# Fitting an antibody Fv to a greasy, charged helix-and-loop site

This site asks a binder to do two things at once. Phenylalanines and small nonpolar residues on the target's helices call for greasy partners. Right beside them sit basic and acidic side chains that penalize a wrong charge, and a nearby loop offers mostly backbone and small side chains. A good binder has to fill the greasy part without stranding a charge or crowding the loop.

The target is a putative quinol monooxygenase from Actinomycetes, and the binder is an antibody Fv made of a heavy-chain domain (VH) and a light-chain domain (VL). Every structure and outcome here comes from a model, not a measurement, so experiments could disagree.

Each round makes one or two swaps in the template, the best design so far. Swaps join the template only if the prediction improves. Numbering simply counts along each chain as shown, so it may differ from standard antibody schemes.

Target sequence: MPELAIWATLKVLPGQQEAAEKFFAFSREVLDSEPGTTSFFAVKIDDETYGIFDTFTDEEALKAHIDGPSGKEAVAGRVGTIFVGPPVITNSVVIERGSEGLRS

Starting template: VH: QVQLQESGPGLVAPSQSLSITCTVSGFLMFFYVLNWVRQPPGKGLEWLGMIDIEEDASYNSALKSRLSISKDNSKSQVFLKMNSLHTDDTARYYCARLYDASLDYWGQGTTVTVSS VL: DIVLTQSPASLSASVGETVTITCRASGNVEQSLAWYQQKQGKSPQLLVYYASKLADGVPSRFSGSGSGTQYSLKINSLQPDDFGSYYCQHVRPNTITFGGGTKLEIK

A model of the two together, with the target as the first chain:
């Protein structure tokens, strides 16, 4: 079964960049309870926009993440205080992956 | 299955302190902003404050010197403390969850009467 | 801080009528406006969020509209259960603001 992925972009309210980054750091910690989530990347695109890239073992894992404690409902809990609105989400399939992280 | 429940003292004397606990269930409290709102008898809603993921609280500026909000994520509880009570602080006190820039779930509220 | 001014403060109407309640913001709230219904002795209940989206379980005879600083809640074909108080609300990162309320009474 191919590995699945989510691309998500999130708009952040002015002055809330630090809060957004802490939200994503805690979300990563919660992923310890989601064995089907295989990778998590939170990136800053610009001062207003962040990106999330997650990968999953299968469709069941993807659904468990979206419906889980750090998924879409968690973001909705911070709309108005951290985020401007809900994430823009695109589902995808991983066709190529490196076996290790970046060289230091 | 989202529920919020306030528990408070009922009757309190002027100049004393008020402590109210909101216990929540059905969601992971860390990801949500919890709010305290009160309503004096026959009057409108007055926002008191909120608490975020860093346990930093924000308060109604008119009341800030007398308010303290804290939480315990492991117990799913949010706490409101108000010092130096006046009879004007008589109200029904609610906790409410922020979701999609709105308060989608409210507790049933607890009435606090400040009287000699 | 944003100030929300509701009008009217009170309103009498009959079952079957259509009413409109307004909320004016002191600055652009960019569709981030919610409406609540509060029946006597009960907690407030969310009706509308994002200016025009109905909360789950809210009848379609309720509708919200507006943009910028001007927002409205419309109730078509009033039912007996619709009488009570209505509040608008806006949120900022560290503040929630409510309107002063509109009391809707049966005529």
């Amino acid at each position: 079964m191919p590995e699945l992925a989510i691309w998500a972009t999130l708009k952040v309210l002015p002055g809330q960049q630090e809060a957004a980054e802490k939200f994503f750091a805690f979300s990563r910690e919660v992923l310890d309870s989601e064995p089907g989530t295989t990778s998590f990347f939170a990136v800053k695109i610009d001062d207003e926009t962040y990106g999330i890239f997650d990968t999953f073992t299968d469709e069941e894992a993807l659904k468990a993440h979206i419906d889980g404690p750090s998924g879409k409902e968690a973001v909705a809990g911070r709309v108005g205080t951290i985020f401007v609105g809900p994430p823009v989400i695109t589902n995808s399939v991983v066709i190529e992956r490196g076996s290790e992280g970046l060289r230091s | 299955q989202v529920q919020l429940q306030e528990s408070g003292p009922g009757l309190v004397a002027p100049s004393q302190s008020l402590s109210i606990t909101c216990t929540v269930s059905g969601f992971l409290m860390f990801f949500y902003v919890l709010n305290w709102v009160r309503q004096p008898p026959g009057k409108g809603l007055e926002w008191l404050g909120m608490i975020d993921i860093e346990e930093d609280a924000s308060y109604n500026s008119a009341l800030k010197s007398r308010l303290s909000i804290s939480k315990d994520n492991s117990k799913s509880q949010v706490f409101l403390k108000m010092n130096s009570l006046h009879t004007d602080d008589t109200a029904r006190y609610y906790c409410a969850r922020l979701y999609d820039a709105s308060l989608d779930y409210w507790g049933q509220g607890t009435t606090v009467t400040v009287s000699s | 801080d944003i100030v929300l001014t509701q009008s009217p403060a009170s309103l009498s109407a009959s079952v079957g009528e259509t009413v409109t309640i307004t909320c004016r913001a002191s600055g652009n709230v960019e569709q981030s406006l919610a409406w609540y219904q509060q029946k006597q002795g009960k907690s407030p209940q969310l009706l509308v969020y994002y200016a025009s989206k109905l909360a789950d379980g809210v009848p379609s005879r309720f509708s919200g509209s507006g943009s910028g600083t001007q927002y409205s809640l419309k109730i078509n074909s009033l039912q007996p259960d619709d009488f009570g108080s209505y509040y608008c609300q806006h949120v900022r990162p560290n503040t929630i603001t409510f309107g002063g309320g509109t009391k809707l009474e049966i005529k």

## CDR-L3 and CDR-H2 at the rim

**Round 1** swaps VL Pro93Lys. Pro93 sits in CDR-L3 and packs against target Gln16 and Thr81. Carrying Pro93Lys, the binder is predicted to attach to the target far less firmly, so the template keeps proline. The model finds no dependable placement for Lys93. A likely reason is that a long, charged chain is a poor replacement for a compact, nonpolar ring.

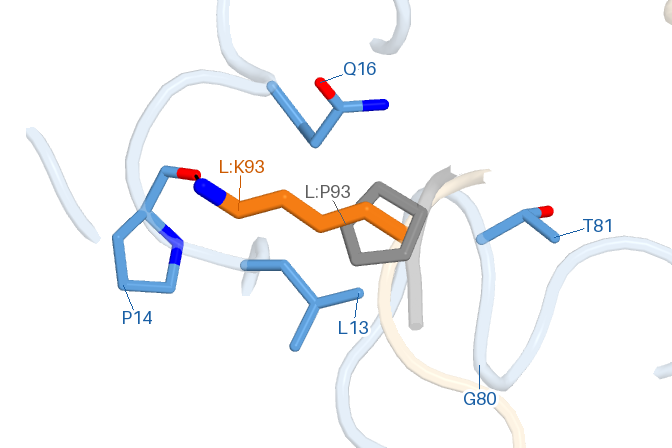
Close-up of VL Pro93Lys near target Gln16 and Thr81, with the old side chain in gray, the new one in orange and the target's residues in blue. Here and below, any dashes link polar atoms that lie close in one sampled model; some don't hold up in repeat predictions, and the text doesn't count them.

**Round 2** turns to CDR-H2 with VH Ile53Tyr. Ile53 packs on target Lys22, Phe23 and Arg78. Predicted outcome of Ile53Tyr: strongly destabilizes the complex with the target. The template is unchanged. Tyr53 has no trustworthy modelled position, so its contacts cannot be read; the larger ring may be too bulky for this version of the interface.

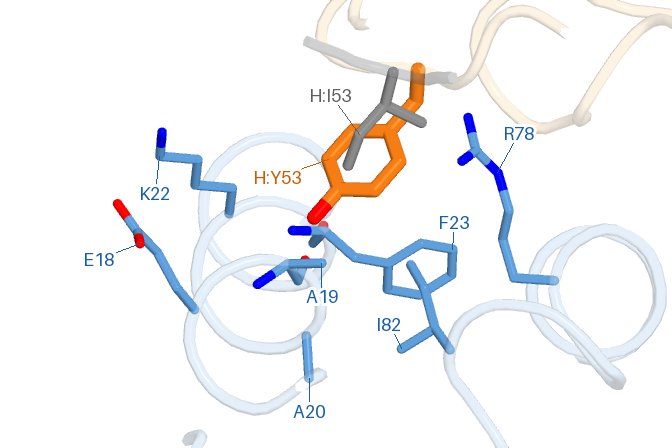
Close-up of VH Ile53Tyr, laid onto the earlier design's pose, near target Lys22, Phe23 and Arg78.

**Round 3** pairs VH Glu54Leu with VH Tyr99His. Glu54, in CDR-H2, forms a salt bridge with target Lys22. Tyr99, in CDR-H3, hydrogen-bonds to Glu73 and packs on Glu73 and Ala76. Variant Glu54Leu + Tyr99His -> predicted affinity loss, and a large one. Both original residues stay. Neither new side chain is placed with confidence. Leucine cannot answer the charge of Lys22, which may contribute, but the pair does not show which swap does the harm.

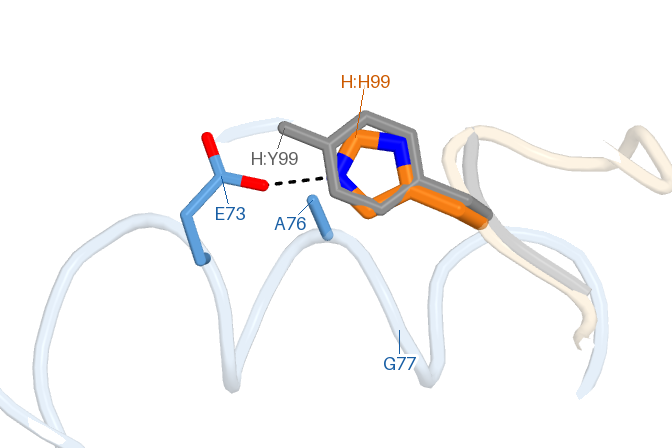
Close-up of VH Tyr99His near target Glu73, Ala76 and Gly77.

## CDR-H3 and the centre of the heavy chain

**Round 4** swaps VH Ala101Asn. Ala101 packs on target Val79 and shares a backbone-to-backbone hydrogen bond with it. Carrying Ala101Asn, the binder is expected to hold the target far less firmly, and alanine remains in the template. The modelled pose of Asn101 is too uncertain to interpret. Asparagine is larger and more polar than alanine, so it may crowd this close contact.

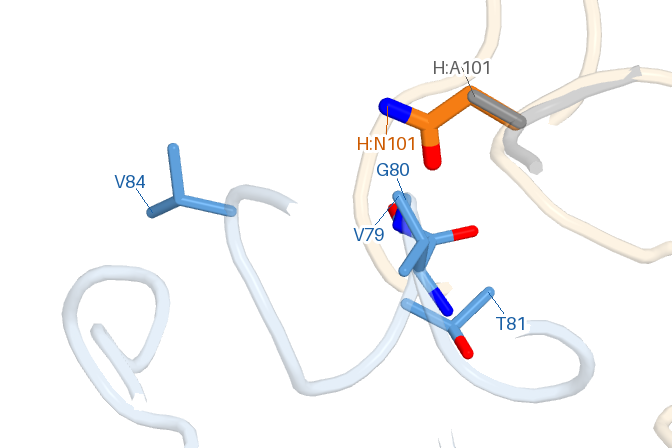
Close-up of VH Ala101Asn, laid onto the earlier design's pose, near target Val79, Gly80 and Thr81.

**Round 5** combines VH Val33Lys with VH Ile53Val. Val33, in CDR-H1, packs on target Arg78 and Thr81, while Ile53 packs on Lys22, Phe23 and Arg78. Predicted outcome of the pair: destabilizes the complex with the target. Neither swap is carried forward. The model gives no firm position for either residue. Putting a lysine where valine met Arg78 probably sets two positive charges near each other, though the effect of Ile53Val cannot be separated.

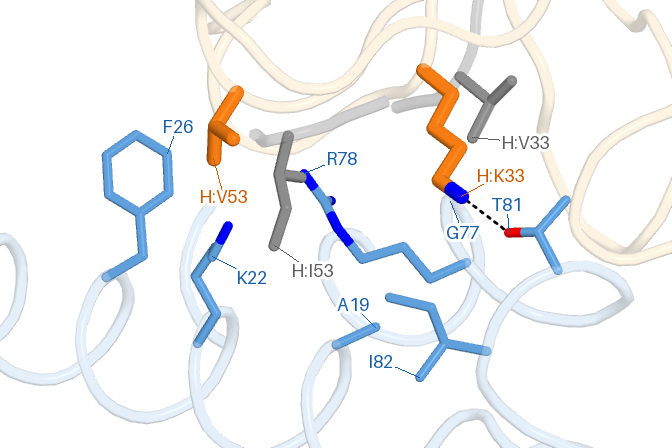
Close-up of VH Val33Lys and Ile53Val near target Lys22, Arg78 and Thr81.

**Round 6** returns to CDR-H3 with VH Tyr99Lys. In the template, Tyr99 hydrogen-bonds to Glu73 and packs on Glu73 and Ala76. Variant Tyr99Lys -> predicted affinity parity, or close to it, so the template keeps tyrosine. Lys99 forms a salt bridge with Glu73 and still packs on Ala76. Elsewhere, VH Phe31 loses its packing on Phe23 and Ser27 and its backbone hydrogen bond to Arg78. The new charge pairing may roughly offset those losses.

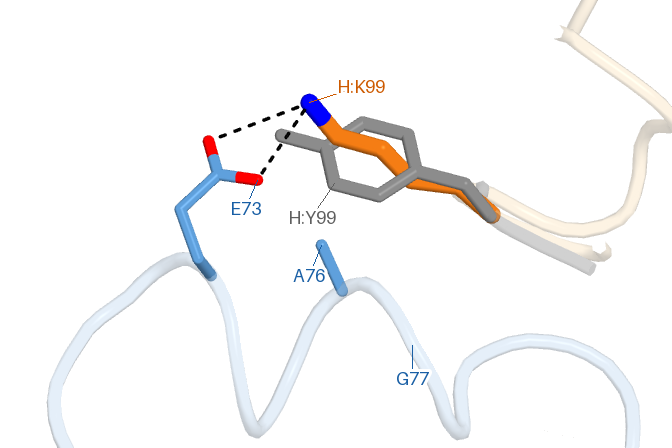
Close-up of VH Tyr99Lys near target Glu73, Ala76 and Gly77.

## Both chains around Thr81

**Round 7** makes one swap in each chain: VH Val33Ser and VL Pro93Leu. Val33 packs on target Arg78 and Thr81; Pro93 packs on Gln16 and Thr81. Carrying both swaps, the binder is predicted to grip the target far less firmly. The template stays as it is. Neither new residue has a reliable pose. Serine offers less nonpolar surface than valine, which may matter, but the contribution of leucine remains hidden in the pair.

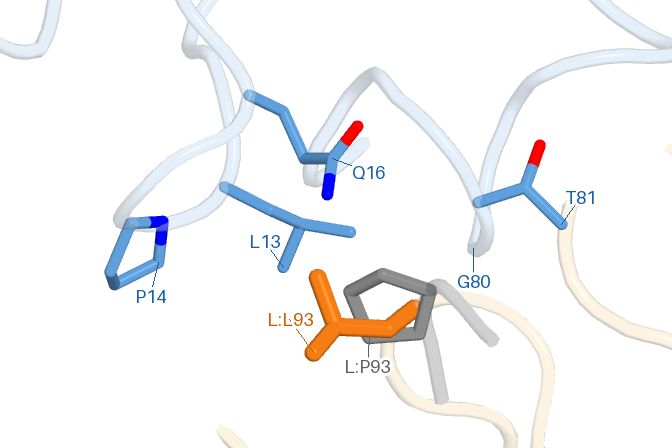
Close-up of VL Pro93Leu near target Leu13, Gln16 and Thr81.

**Round 8** tests VL Pro93Gly alone, again replacing the ring that touches Gln16 and Thr81. Predicted outcome of Pro93Gly: severely destabilizes the complex with the target. Proline is retained. The model cannot settle the new residue with confidence. Glycine has no side chain to supply the lost packing, and that is the simplest explanation.

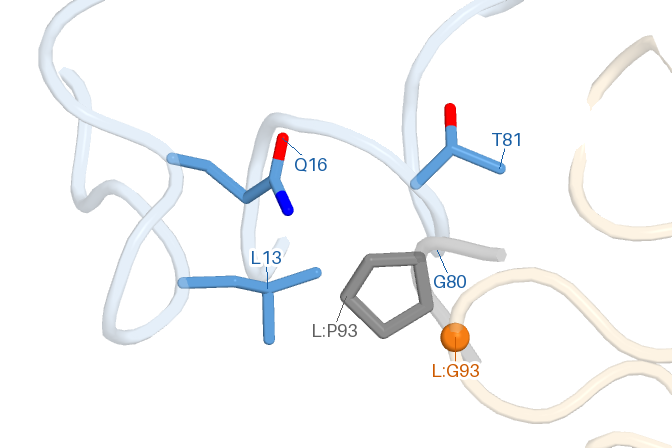
Close-up of VL Pro93Gly near target Gln16, Gly80 and Thr81.

## CDR-H1 over the helices

**Round 9** joins VH Phe30Arg to VH Tyr99Asp. Phe30 packs on target Phe26, and its backbone hydrogen-bonds to Arg78. Tyr99 hydrogen-bonds to Glu73 and packs on Glu73 and Ala76. Variant Phe30Arg + Tyr99Asp -> predicted affinity loss, again large. The template keeps both aromatic residues. No dependable contacts emerge for the replacements. Each swap puts a charge near a target residue of the same sign, Arg30 near Arg78 and Asp99 near Glu73, which plausibly hurts, but the shares are unknown.

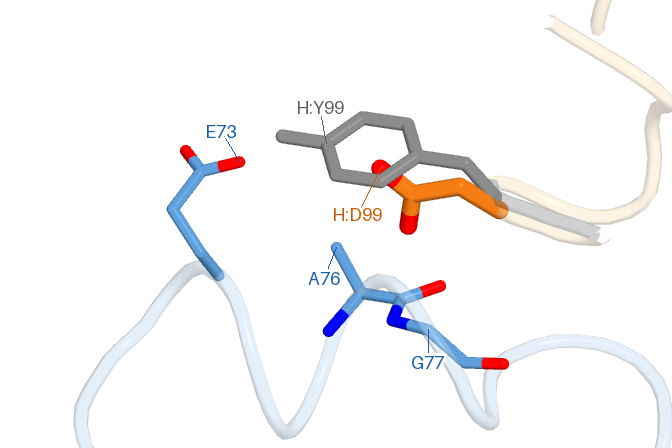
Close-up of VH Tyr99Asp, laid onto the earlier design's pose, near target Glu73, Ala76 and Gly77.

**Round 10** pairs VH Phe30Ile with VH Asp100Ser. Phe30 has the contacts just described, and Asp100 shares a backbone-to-backbone hydrogen bond with target Ala76. Carrying these two swaps, the binder is modelled as attaching to the target less firmly. Neither enters the template. The poses of both new residues are uncertain. Isoleucine stays nonpolar but gives up the aromatic ring facing Phe26, a possible cost; the pair leaves the role of Asp100Ser open.

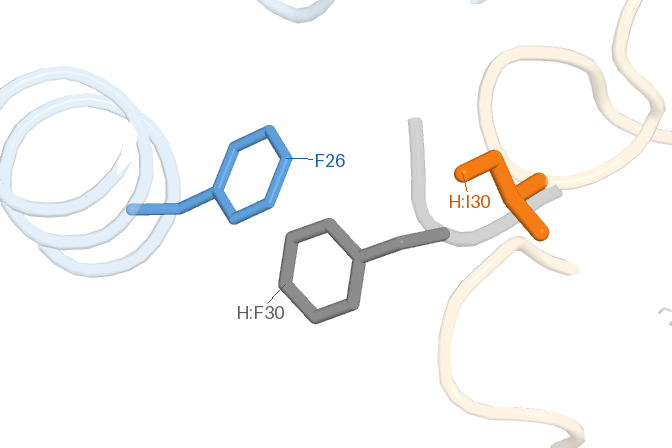
Close-up of VH Phe30Ile near target Phe26.

**Round 11** swaps VH Tyr32Trp. Tyr32 uses its side chain to hydrogen-bond to the backbone of target Glu73, and it packs on Gly77. Predicted outcome of Tyr32Trp: greatly destabilizes the complex with the target. Tyrosine remains. Trp32 has no confident placement; its greater bulk may not suit this spot.

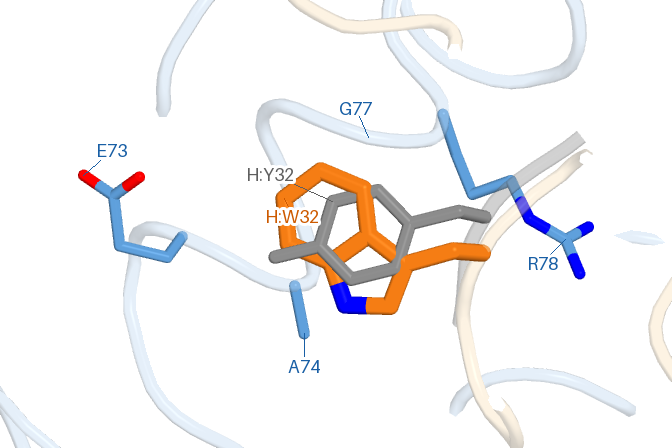
Close-up of VH Tyr32Trp near target Glu73, Gly77 and Arg78.

**Round 12** combines VH Tyr32Ile with VL Arg92Lys. Tyr32 still has its bond to the Glu73 backbone and its packing on Gly77, while Arg92, in CDR-L3, only grazes Gly80 and Thr81. Variant Tyr32Ile + Arg92Lys -> predicted affinity gain, a large one, and both swaps enter the template. Ile32 makes only slight contact with Arg78, and Lys92 touches the same residues as lightly as arginine did. The larger changes lie nearby: VH Met50 now packs on Thr81 and VH Asp52 forms a salt bridge with Arg78, while Ile53 loses its packing on Arg78 and Glu54 its salt bridge with Lys22. The new pairing of opposite charges may help, but the two swaps are not tested apart.

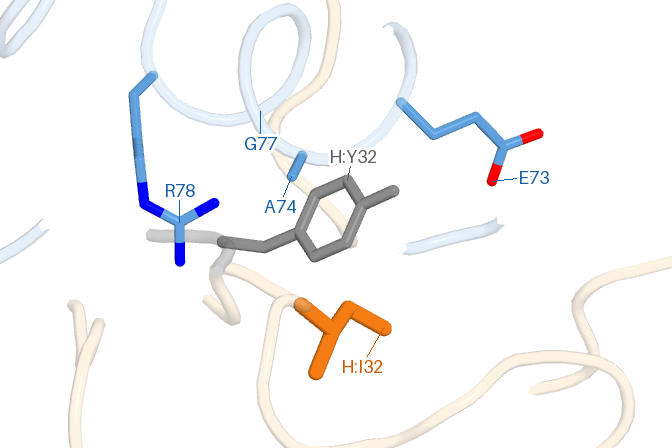
Close-up of VH Tyr32Ile near target Glu73, Gly77 and Arg78.

**Round 13** starts from this new template and swaps VH Phe31Tyr. Phe31 packs among Phe23, Phe26, Ser27, Val30, Ser70 and Ala74, and its backbone hydrogen-bonds to Arg78. Carrying Phe31Tyr, the binder is predicted to attach to the target less firmly, so phenylalanine stays. Tyr31 keeps Val30, Ser70 and Ala74 and adds Pro69, but loses Phe23, Phe26, Ser27 and the bond to Arg78. The Asp52–Arg78 salt bridge and the packing of Ile53 on Lys22 also disappear. Tyrosine's added hydroxyl is probably less at home in such a greasy pocket.

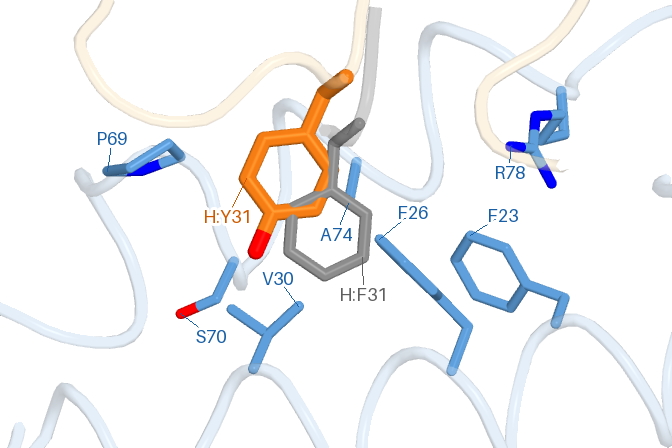
Close-up of VH Phe31Tyr near target Phe23, Phe26, Val30 and Arg78.

## The light chain and its border with CDR-H3

**Round 14** swaps VL Pro93Gln, at the residue that packs on Gln16 and Thr81. Predicted outcome of Pro93Gln: strongly destabilizes the complex with the target. Proline stays in place. Gln93 cannot be positioned reliably. Its polar, flexible chain is likely a weak substitute for proline's compact nonpolar surface.

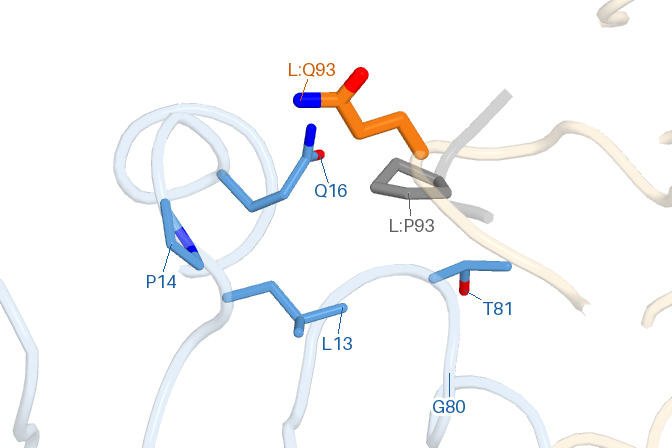
Close-up of VL Pro93Gln near target Leu13, Gln16 and Thr81.

**Round 15** swaps VH Ala101Trp, where alanine packs closely on Val79 and pairs with its backbone. Variant Ala101Trp -> predicted affinity loss, large in size. Alanine is kept. The model offers no clear pose for Trp101, whose much greater size probably crowds the contact.

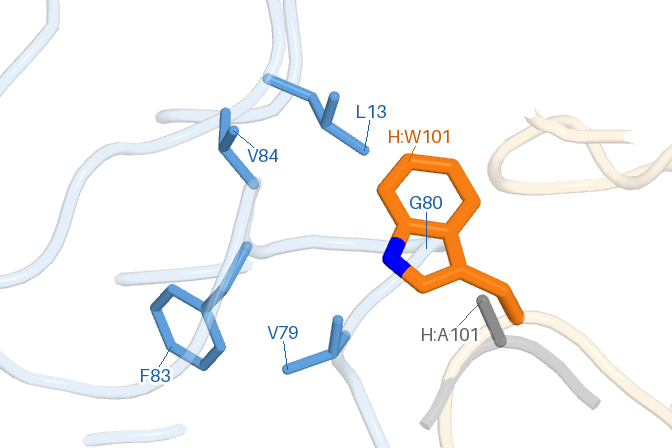
Close-up of VH Ala101Trp near target Val79, Gly80 and Val84.

**Round 16** swaps VL Ser32Tyr in CDR-L1. Ser32 has no steady contact with the target. Carrying Ser32Tyr, the binder is predicted to attach to the target more firmly, and the swap joins Tyr32Ile and Arg92Lys in the template. Tyr32 of VL packs on Leu13 and Gly80, and its side chain hydrogen-bonds to the backbone of Val84. Pro93 also gains packing on Leu13, although Ala101 loses its backbone bond with Val79. The likely benefit is that an aromatic, partly polar side chain fills space that serine leaves empty.

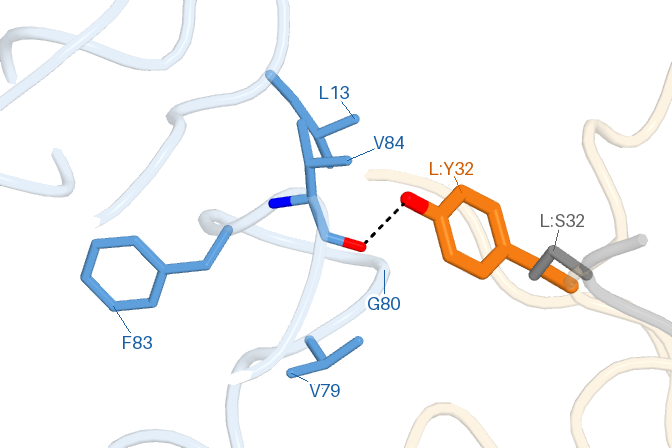
Close-up of VL Ser32Tyr near target Leu13, Gly80 and Val84.

## CDR-H2 beside Lys22 and Phe26

**Round 17** swaps VH Ile53Tyr in the current template, where Ile53 packs on Lys22 and Phe26. Predicted outcome of Ile53Tyr: leaves the complex with the target about unchanged. The template keeps isoleucine. Tyr53 packs on the same two residues, which fits the near-parity, and Glu54 no longer sits close to the like-charged Glu29. The same swap looks far worse in the starting design, so its effect depends on the surroundings; which difference matters is not isolated.

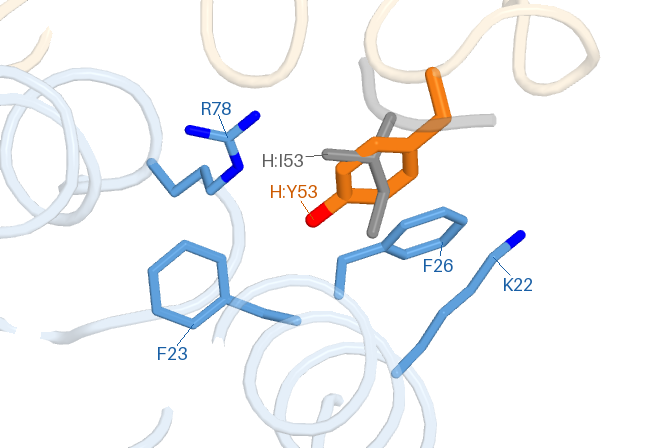
Close-up of VH Ile53Tyr near target Lys22, Phe23 and Phe26.

The best design overall is therefore the template from round 16, carrying VH Tyr32Ile, VL Arg92Lys and VL Ser32Tyr. It is predicted to bind far better than the start.

Final design: VH: QVQLQESGPGLVAPSQSLSITCTVSGFLMFFIVLNWVRQPPGKGLEWLGMIDIEEDASYNSALKSRLSISKDNSKSQVFLKMNSLHTDDTARYYCARLYDASLDYWGQGTTVTVSS VL: DIVLTQSPASLSASVGETVTITCRASGNVEQYLAWYQQKQGKSPQLLVYYASKLADGVPSRFSGSGSGTQYSLKINSLQPDDFGSYYCQHVKPNTITFGGGTKLEIK

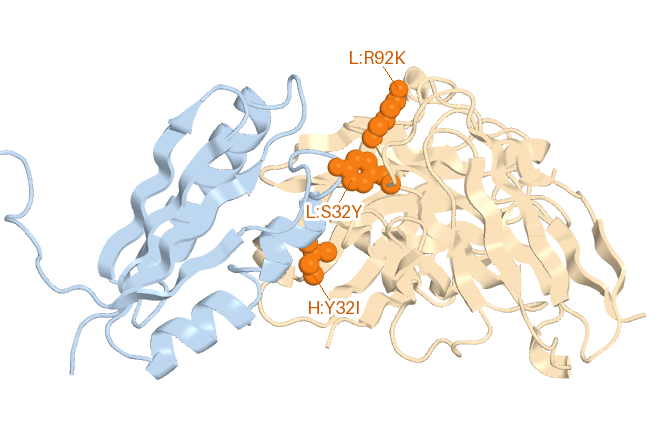
The whole final complex, with the target in pale blue, the binder in pale orange and the side chains that differ from the start as orange spheres.

## What this target wants from a binder

The predictions favor a greasy CDR-H1 over the helices. VH Phe31 is the clearest case: it reaches Phe23, Phe26 and Val30, and even the small step to tyrosine costs predicted affinity. Phe30 also packs on this patch, but its replacements are tested only alongside other swaps. At VH position 32, tryptophan looks poor, while isoleucine belongs to a strongly favorable pair whose credit cannot be divided.

Charge should complement the target. In the final model, VH Asp52 meets Arg78 and Asp56 meets Lys22. Near Glu73, position 99 tolerates tyrosine or lysine about equally. Losses with aspartate there, and with lysine at position 33 near Arg78, fit a warning against like charges, although both come from paired swaps.

Close to Val79, VH position 101 favors a small residue: asparagine and tryptophan both look much worse than alanine. VH position 53 accepts isoleucine or tyrosine in the final setting, but not equally in the starting one.

On the light chain, the predictions favor keeping Pro93. Lysine, glycine and glutamine each look far worse alone, and leucine does so beside Val33Ser. Tyrosine at VL position 32 is the best-isolated improvement, adding both packing and a hydrogen bond where serine does little. Overall, the predictions favor nonpolar rings over the helices, acids facing Lys22 and Arg78, and compact residues where the loop comes close.